# Shaping an antibody Fv against an ABM domain-containing protein

Target: MPFVQVVEYQTDRPDEVRRLSEEWTRDHPSPGPARVTLAEDRDKPGHFVMVAEFDSYEQAMAHSGRPETGAYAEQVRRLASGEPRYVNLEVAHQLA

Starting Fv: VH: QITLKESGPTLVKPTQTLTLTCTFSGFSLRNIGLFVSWIRQPPGKALEWLASILFNDGKLYNPSLKSRLTVTKDTSKNQVVLTMTNMDPVDTATYYCARMYGLAFDYWGQGTLVTVSS VL: DIQMTQSPSSLSTSVGDRVTITCRASQDINSWLAWYQQKPGKAPKLLIYDASTLQSGVASRFSGSGSGTDFTFTISSLQPEDVATYFCQQALVVPSTFGQGTKLEIK

Structure prediction before any mutation:
């Protein structure tokens, strides 16, 4: 049912990461994640975690195959110090 | 130059497990936005998608066959492996591996005919 | 599941003729539709993706149009080497699904 993808990476250019995320969100309003949260680790400067929430795993994986999603992810990879890590999570429990 | 090639047995007995390997070159599953997929075609029939595996370790299965299918990858060897359990004569088909980009299958292997019979 | 319904199922026409094949999706797939050519004993070959974009190396006589649920594939002037079966396909909604195909022959 509900699915969460987490993408984490380190960057030397955190301001560029934030700007990219804002521009992408503005430029791509079509169907995608129900919610996206981009956060920087408070104890590890430059370490970012993106949490993307989807209604289903299948929707999330199909979304990953869209060219505009790939273009954004490639720009993140260029800003990252190493390969971003993807974690694919099936929601076990959620409190509102 | 992008290529994909299927390998594995061409004859399988009913109830046995089929294991097929897709070996590809000219791209990597580390590349963002790529899937490697398995698709089969029974003689004279339409193509049927089976499974896909993605750069981010995502796996998708045809819901009608999900309990019988497992797909795995070895990114360092440029290989994807399909396992399909409990084979039946109706599963006789040509099995293809193909690359998906932009939600379309842009490169295909030559296919391998798998016959399921006693 | 999204059903992909092609029309006609077969077509016989002359070299130089304009060929039109249609594909209807049972649900809105926006423009995420592809067309393939398959010759006997061969793997499919991608001709058109994103409903209307020609794949690199594909002859300009092939074209596609449509969005939503109704899509059209056209060969502007049929050539002898175009004898094949043509399929539409979507992968927007799991499972990815293919049309049954249209067998194209020359009179």
């Amino acid at each position: 049912m509900p699915f969460v993808q987490v993408v984490e990476y380190q960057t030397d250019r955190p301001d560029e990461v934030r700007r990219l995320s804002e521009e992408w969100t503005r430029d791509h309003p079509s169907p995608g994640p129900a919610r996206v949260t981009l956060a920087e680790d408070r104890d590890k400067p430059g370490h970012f975690v993106m949490v993307a929430e989807f209604d289903s795993y299948e929707q999330a994986m199909a979304h990953s195959g869209r060219p505009e999603t790939g273009a954004y992810a490639e720009q993140v990879r260029r800003l990252a110090s190493g390969e971003p890590r993807y974690v694919n999570l099936e929601v076990a429990h959620q409190l509102a | 130059q992008i290529t994909l090639k299927e390998s594995g047995p061409t004859l399988v007995k009913p109830t046995q497990t089929l294991t097929l390997t897709c070996t590809f070159s000219g791209f990597s599953l580390r590349n963002i936005g790529l899937f490697v997929s398995w698709i089969r075609q029974p003689p004279g029939k339409a193509l049927e998608w089976l499974a896909s595996i993605l750069f981010n370790d995502g796996k998708l299965y045809n819901p009608s066959l999900k309990s019988r299918l497992t797909v795995t990858k070895d990114t360092s060897k440029n290989q994807v492996v399909l396992t399909m359990t409990n084979m039946d004569p109706v599963d006789t088909a040509t099995y293809y591996c193909a690359r998906m980009y932009g939600l379309a299958f842009d490169y295909w292997g030559q296919g391998t005919l798998v016959t399921v019979s006693s | 599941d999204i059903q992909m319904t092609q029309s006609p199922s077969s077509l016989s026409t002359s070299v130089g003729d304009r060929v039109t094949i249609t594909c209807r999706a049972s649900q809105d797939i926006n423009s995420w539709l592809a067309w393939y050519q398959q010759k006997p004993g061969k793997a499919p070959k991608l001709l058109i993706y994103d409903a209307s974009t020609l794949q690199s190396g594909v002859a300009s006589r092939f074209s596609g149009s449509g969005s939503g649920t109704d899509f059209t594939f056209t060969i502007s002037s049929l050539q002898p080497e175009d004898v094949a079966t043509y399929f539409c396909q979507q992968a927007l909604v799991v499972p990815s699904t293919f049309g049954q195909g249209t067998k194209l022959e020359i009179k």

The site is a mostly helical surface running from Tyr57 to Arg77, with Tyr86 on a neighboring strand. Numbering is sequential along each chain. Binder residues are marked VH or VL, and all others belong to the target. Every structure and effect on binding here comes from computation rather than experiment. Each step is compared with its parent, the best design so far.

## 1. What does asparagine in place of VH Leu54 do?

The leucine, in CDR-H2, rests against Met61. The replacement is predicted to stabilize the complex and is kept. Asparagine only grazes Met61 and Ser64, so the benefit may be indirect: VH Tyr101 now meets Pro67, and VH Gly102 forms a backbone hydrogen bond with Gly65.

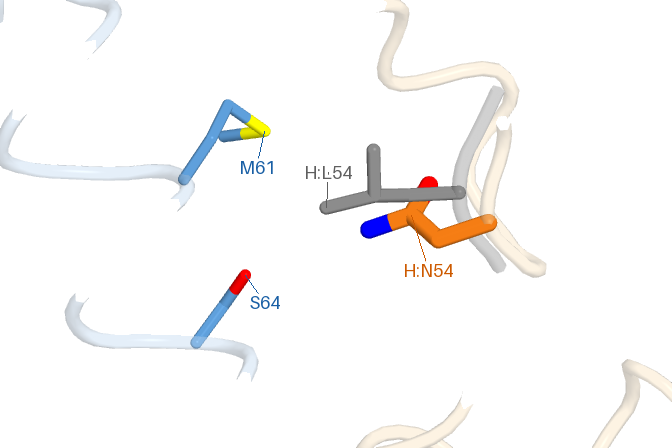
Asparagine (orange) in place of VH Leu54 (gray), with target Met61 and Ser64 (blue). Here and below, any dashes link polar atoms that lie close in one sampled model; the text goes by what most predictions agree on, which may be fewer bonds.

## 2. What about serine in place of VH Arg30 and valine in place of VH Leu60?

The arginine pairs with Glu83 and makes a backbone hydrogen bond to the like-charged Arg77. The leucine touches Glu58 and Met61. This variant is predicted to bind better and becomes the parent. Serine keeps the backbone bond, valine contacts Tyr57 and Met61, and VL Val94 reaches Glu58. Reduced repulsion or a better fit could contribute.

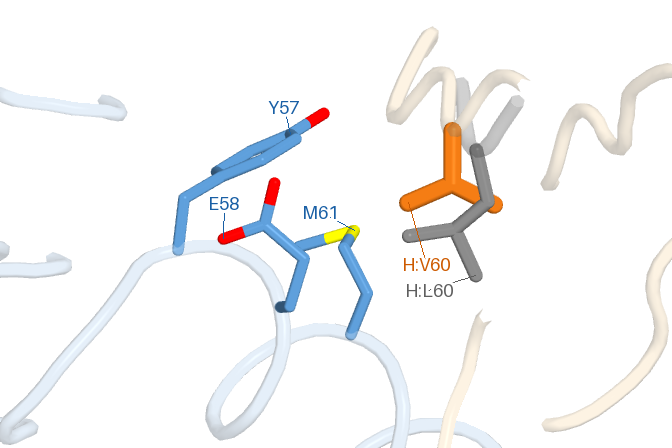
Valine in place of VH Leu60, with Tyr57, Glu58 and Met61.

## 3. How do arginine in place of VH Ser30 and tyrosine in place of VL Trp32 fare?

The serine's backbone bonds to Arg77, and the tryptophan lies against Arg66. The pair is predicted to bind far worse and is dropped. Arginine again sits near Arg77 and pairs with Glu83, while tyrosine hydrogen-bonds to Arg66 and Glu68. This step alone cannot separate their effects.

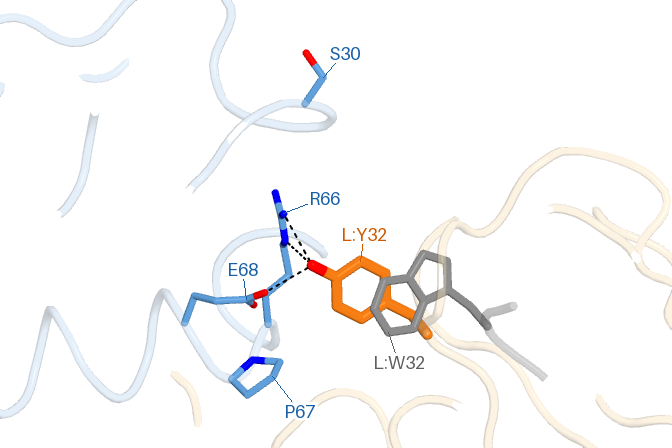
Tyrosine in place of VL Trp32, with Arg66, Pro67 and Glu68.

## 4. What follows from arginine in place of both VH Phe55 and VH Tyr101?

These rings contact Tyr86 and Pro67, respectively. A much weaker binder is expected, so the parent stays. No reliable pose emerges, but flexible, charged side chains probably substitute poorly for aromatic packing.

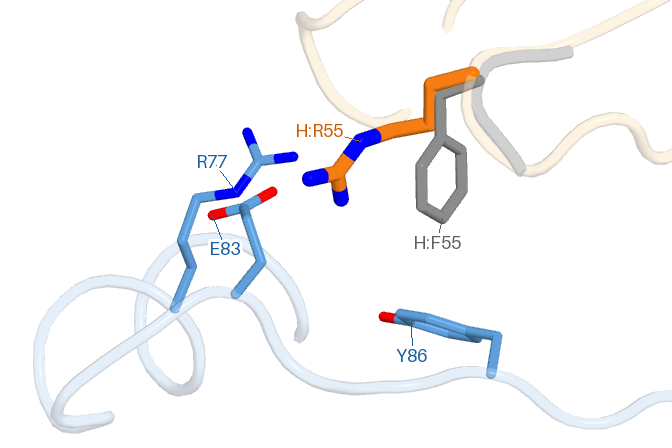
Arginine in place of VH Phe55, laid onto the parent's pose, with Arg77, Glu83 and Tyr86.

## 5. What does tyrosine in place of VL Trp32 do alone?

The tryptophan, in CDR-L1, leans on Arg66. The replacement is predicted to be very harmful and is discarded. Tyrosine again bonds to Arg66 and Glu68, but VH Tyr101 loses Pro67. The added hydrogen bonds apparently cannot make up for altered packing, which could also explain step 3.

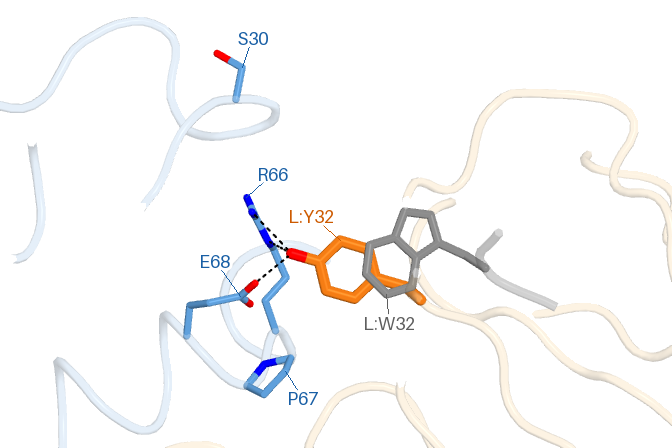
Tyrosine in place of VL Trp32, beside Arg66, Pro67 and Glu68.

## 6. What happens with leucine in place of VH Val60?

The valine touches Tyr57 and Met61. Restoring leucine is predicted to destabilize the complex, so valine stays. Leucine adds a Glu58 contact, but VL Val94 loses its own, and VH Gly102 loses a backbone bond to Arg66. The smaller side chain may let the surrounding loops settle better.

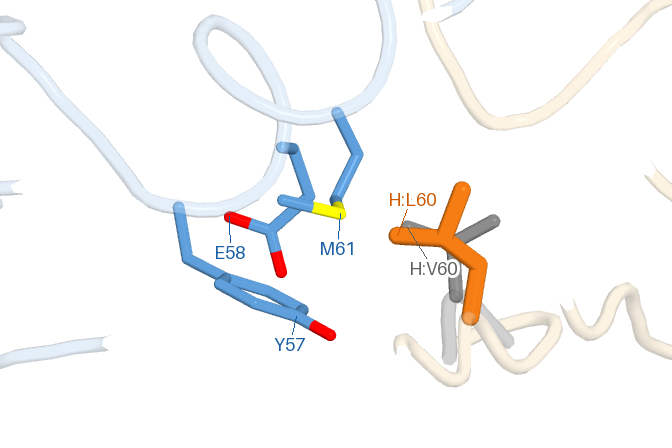
Leucine in place of VH Val60, with Tyr57, Glu58 and Met61.

## 7. What about tyrosine in place of both VH Gly33 and VH Phe35?

In CDR-H1, the glycine skims Ser64, Gly65 and Gly70, and the phenylalanine contacts Met61 and Gly65. By the model, this variant is far less likely to bind, and it is dropped. The tyrosines reach Gly70 and the Met61 backbone, respectively, but VH Ile32 loses Arg77. Added bulk may displace the loop.

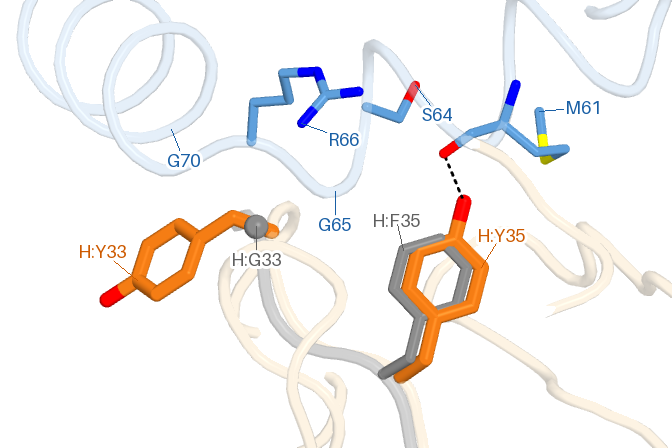
Tyrosines in place of VH Gly33 and VH Phe35, with Met61, Gly65 and Gly70.

## 8. How do threonine in place of VH Gly58 and phenylalanine in place of VH Tyr101 fare?

The glycine brushes Tyr57 and Met61, and the tyrosine rests on Pro67. Binding is predicted to be far worse, and neither is kept. Without a trustworthy pose, contacts cannot show whether the added branch or the missing hydroxyl matters.

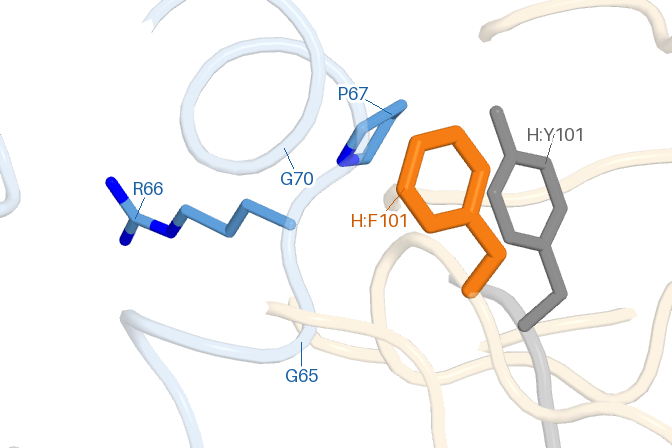
Phenylalanine in place of VH Tyr101, with Arg66, Pro67 and Gly70.

## 9. What comes of valine in place of VH Gly33 and methionine in place of VH Gly58?

Both glycines make only glancing contact, near Gly65 and Met61 respectively. The pair is predicted to destabilize the complex greatly and is set aside. Valine meets Gly65, Arg66 and Gly70, and methionine meets Tyr57, Ala60 and Met61. However, VH Ile32 leaves Ala73 and Arg77, suggesting that filling these spaces shifts the binder.

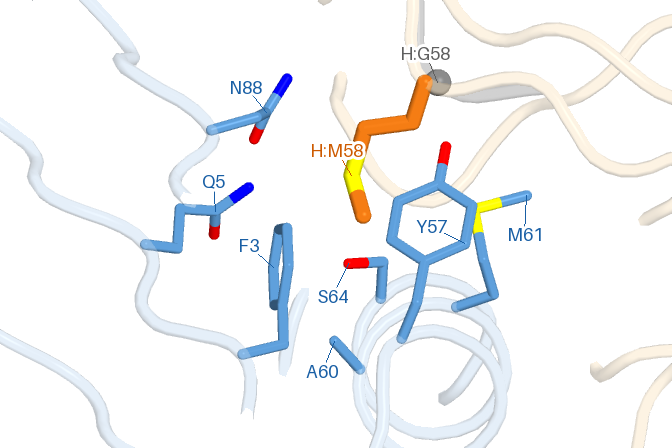
Methionine in place of VH Gly58, with Tyr57, Ala60 and Met61.

## 10. What about leucine in place of VH Gly58 and glutamine in place of VH Leu103?

The glycine lies near Tyr57 and Met61, while the CDR-H3 leucine contacts Ala62 and Arg66. The variant is expected to be a far weaker binder, so the parent stands. Its pose is uncertain, though crowding or lost hydrophobic contact could be responsible.

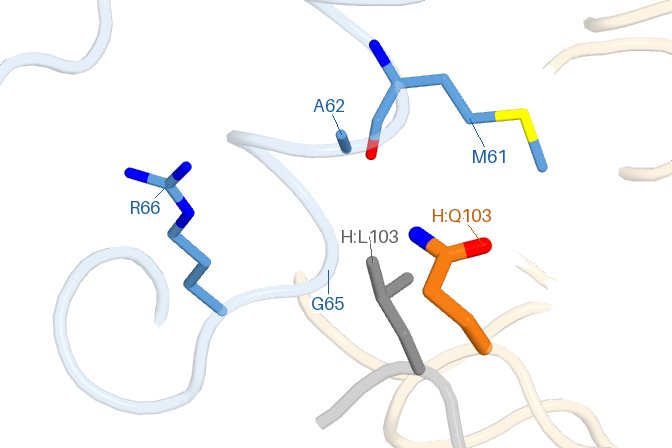
Glutamine in place of VH Leu103, with Ala62, Gly65 and Arg66.

## 11. What do lysine in place of VH Phe55 and methionine in place of VH Lys59 do?

The phenylalanine sits against Tyr86, and the original lysine bonds to Tyr57 through its backbone. The replacements are predicted to be very harmful and are dropped. Methionine preserves that bond. The new lysine pairs with Glu83 but gives up Tyr86 and approaches the positive Arg77, probably a poor trade.

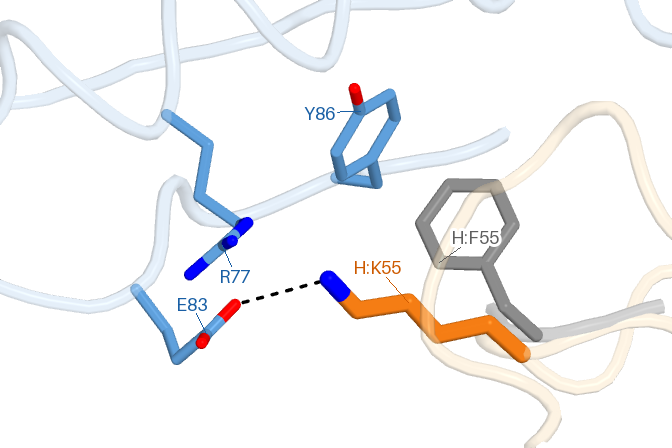
Lysine in place of VH Phe55, with Arg77, Glu83 and Tyr86.

## 12. How do arginine in place of VH Ser30 and serine in place of VL Pro95 fare?

VH Ser30 has a backbone bond to Arg77, while the CDR-L3 proline has no lasting target contact. Together the replacements are predicted to be helpful, and both carry forward. Arginine keeps the bond, the new serine hydrogen-bonds to Glu58, and VL Val93 also reaches Glu58. Closer CDR-L3 engagement is a plausible cause, although neither replacement is tested alone.

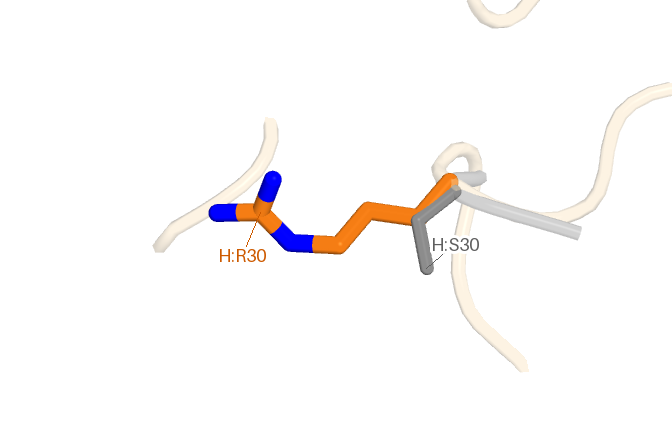
Arginine in place of VH Ser30, with no target residue close enough to draw.

## 13. What follows from lysine in place of VH Gly33 and glycine in place of VL Ala91?

VH Gly33 skims Ser64, Gly65 and Gly70, and the alanine's backbone bonds to Arg66. The variant is predicted to bind worse and is not kept. That bond survives and lysine touches Gly70, but VH Gly102 loses its backbone bond with Gly65, which may explain the cost.

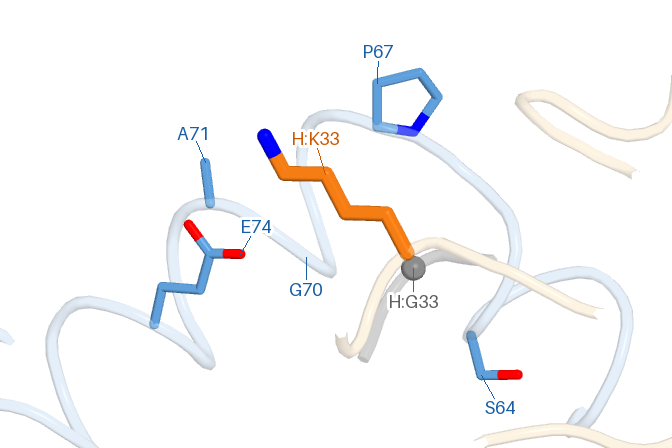
Lysine in place of VH Gly33, with Ser64, Gly70 and Glu74.

## 14. What about glutamate in place of VH Ala104 and asparagine in place of VL Ser31?

Neither original residue contacts the target consistently. A weaker binder is expected, and the parent remains. The new residues make no steady contact either, so the contacts leave this result unexplained.

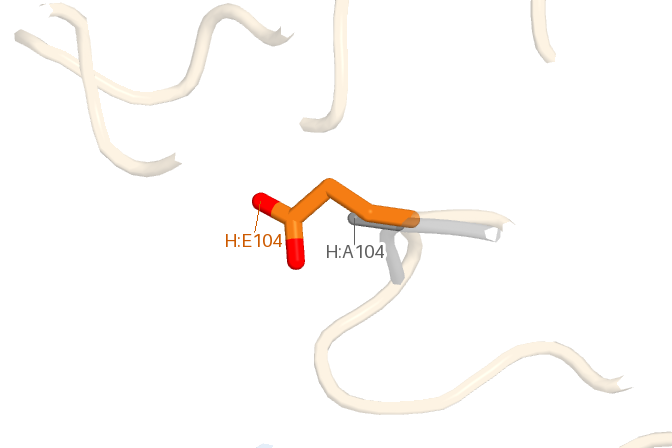
Glutamate in place of VH Ala104, with no target residue close enough to draw.

## 15. What comes of valine in place of VH Gly33 and tyrosine in place of VH Phe55?

The glycine lightly touches Ser64, Gly65 and Gly70, and the phenylalanine contacts Tyr86. The model makes this variant less likely to bind, and it is dropped. Valine presses against Gly65, Arg66 and Gly70, while tyrosine leaves Tyr86 and merely grazes Glu83. VH Ile32 loses Arg77, so disturbed packing in either loop may be responsible.

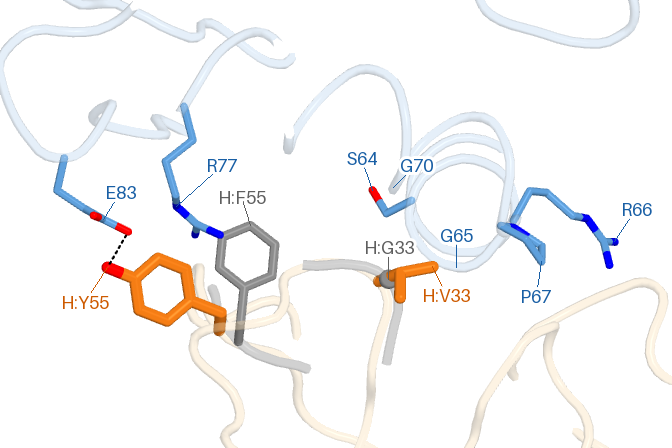
Valine in place of VH Gly33 and tyrosine in place of VH Phe55, with Gly65, Gly70, Glu83 and Tyr86.

## 16. What do glutamate in place of VH Gly102 and serine in place of VH Leu103 do?

The glycine bonds backbone to backbone with Gly65, and the leucine covers Ala62, Gly65 and Arg66. The pair is predicted to destabilize the complex severely and is discarded. No dependable pose results, but this close approach may need glycine's compactness, leucine's nonpolar surface, or both.

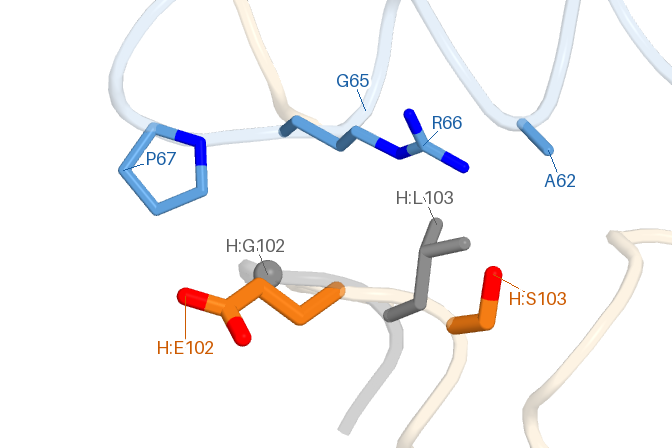
Glutamate in place of VH Gly102 and serine in place of VH Leu103, with Ala62, Gly65 and Arg66.

## What does this target want from a binder?

The best design comes from step 12 and is predicted to bind far better than the start. It carries VH Asn54, VH Val60 and VL Ser95, with VH Arg30 restored.

Final Fv: VH: QITLKESGPTLVKPTQTLTLTCTFSGFSLRNIGLFVSWIRQPPGKALEWLASINFNDGKVYNPSLKSRLTVTKDTSKNQVVLTMTNMDPVDTATYYCARMYGLAFDYWGQGTLVTVSS VL: DIQMTQSPSSLSTSVGDRVTITCRASQDINSWLAWYQQKPGKAPKLLIYDASTLQSGVASRFSGSGSGTDFTFTISSLQPEDVATYFCQQALVVSSTFGQGTKLEIK

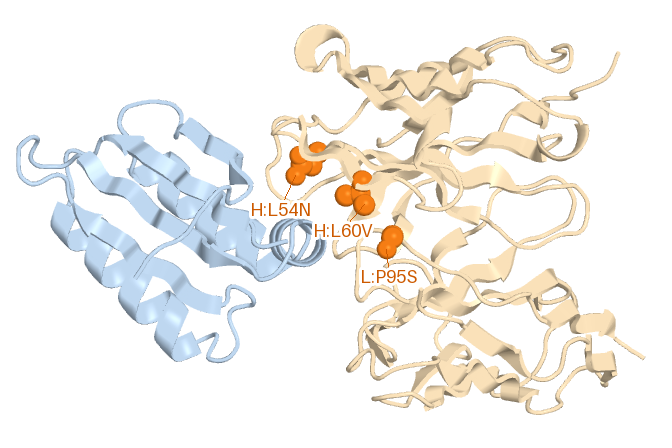
The final complex, with the target pale blue, the binder pale orange and side chains that differ from the start as orange spheres.

The predictions favor aromatic rings at VH Phe55 against Tyr86, VH Tyr101 against Pro67 and VL Trp32 against Arg66. They also favor nonpolar packing by VH Ile32 on Ala73 and Arg77, VH Phe35 and VH Val60 on Met61, and VH Leu103 around Ala62. Polar side chains suit VH Asn54 and, apparently, VL Ser95 beside Glu58. Backbone hydrogen bonds to Tyr57, Gly65, Arg66 and Arg77 complete the modelled interface.

Single replacements argue against leucine at VH 54 or VH 60 and tyrosine at VL 32. Paired replacements suggest, less directly, keeping glycine at VH 33, VH 58 and VH 102, and avoiding charged or polar substitutes for VH Phe55 and VH Leu103. Extra contacts often fail to improve predicted binding when they come at the expense of existing ones.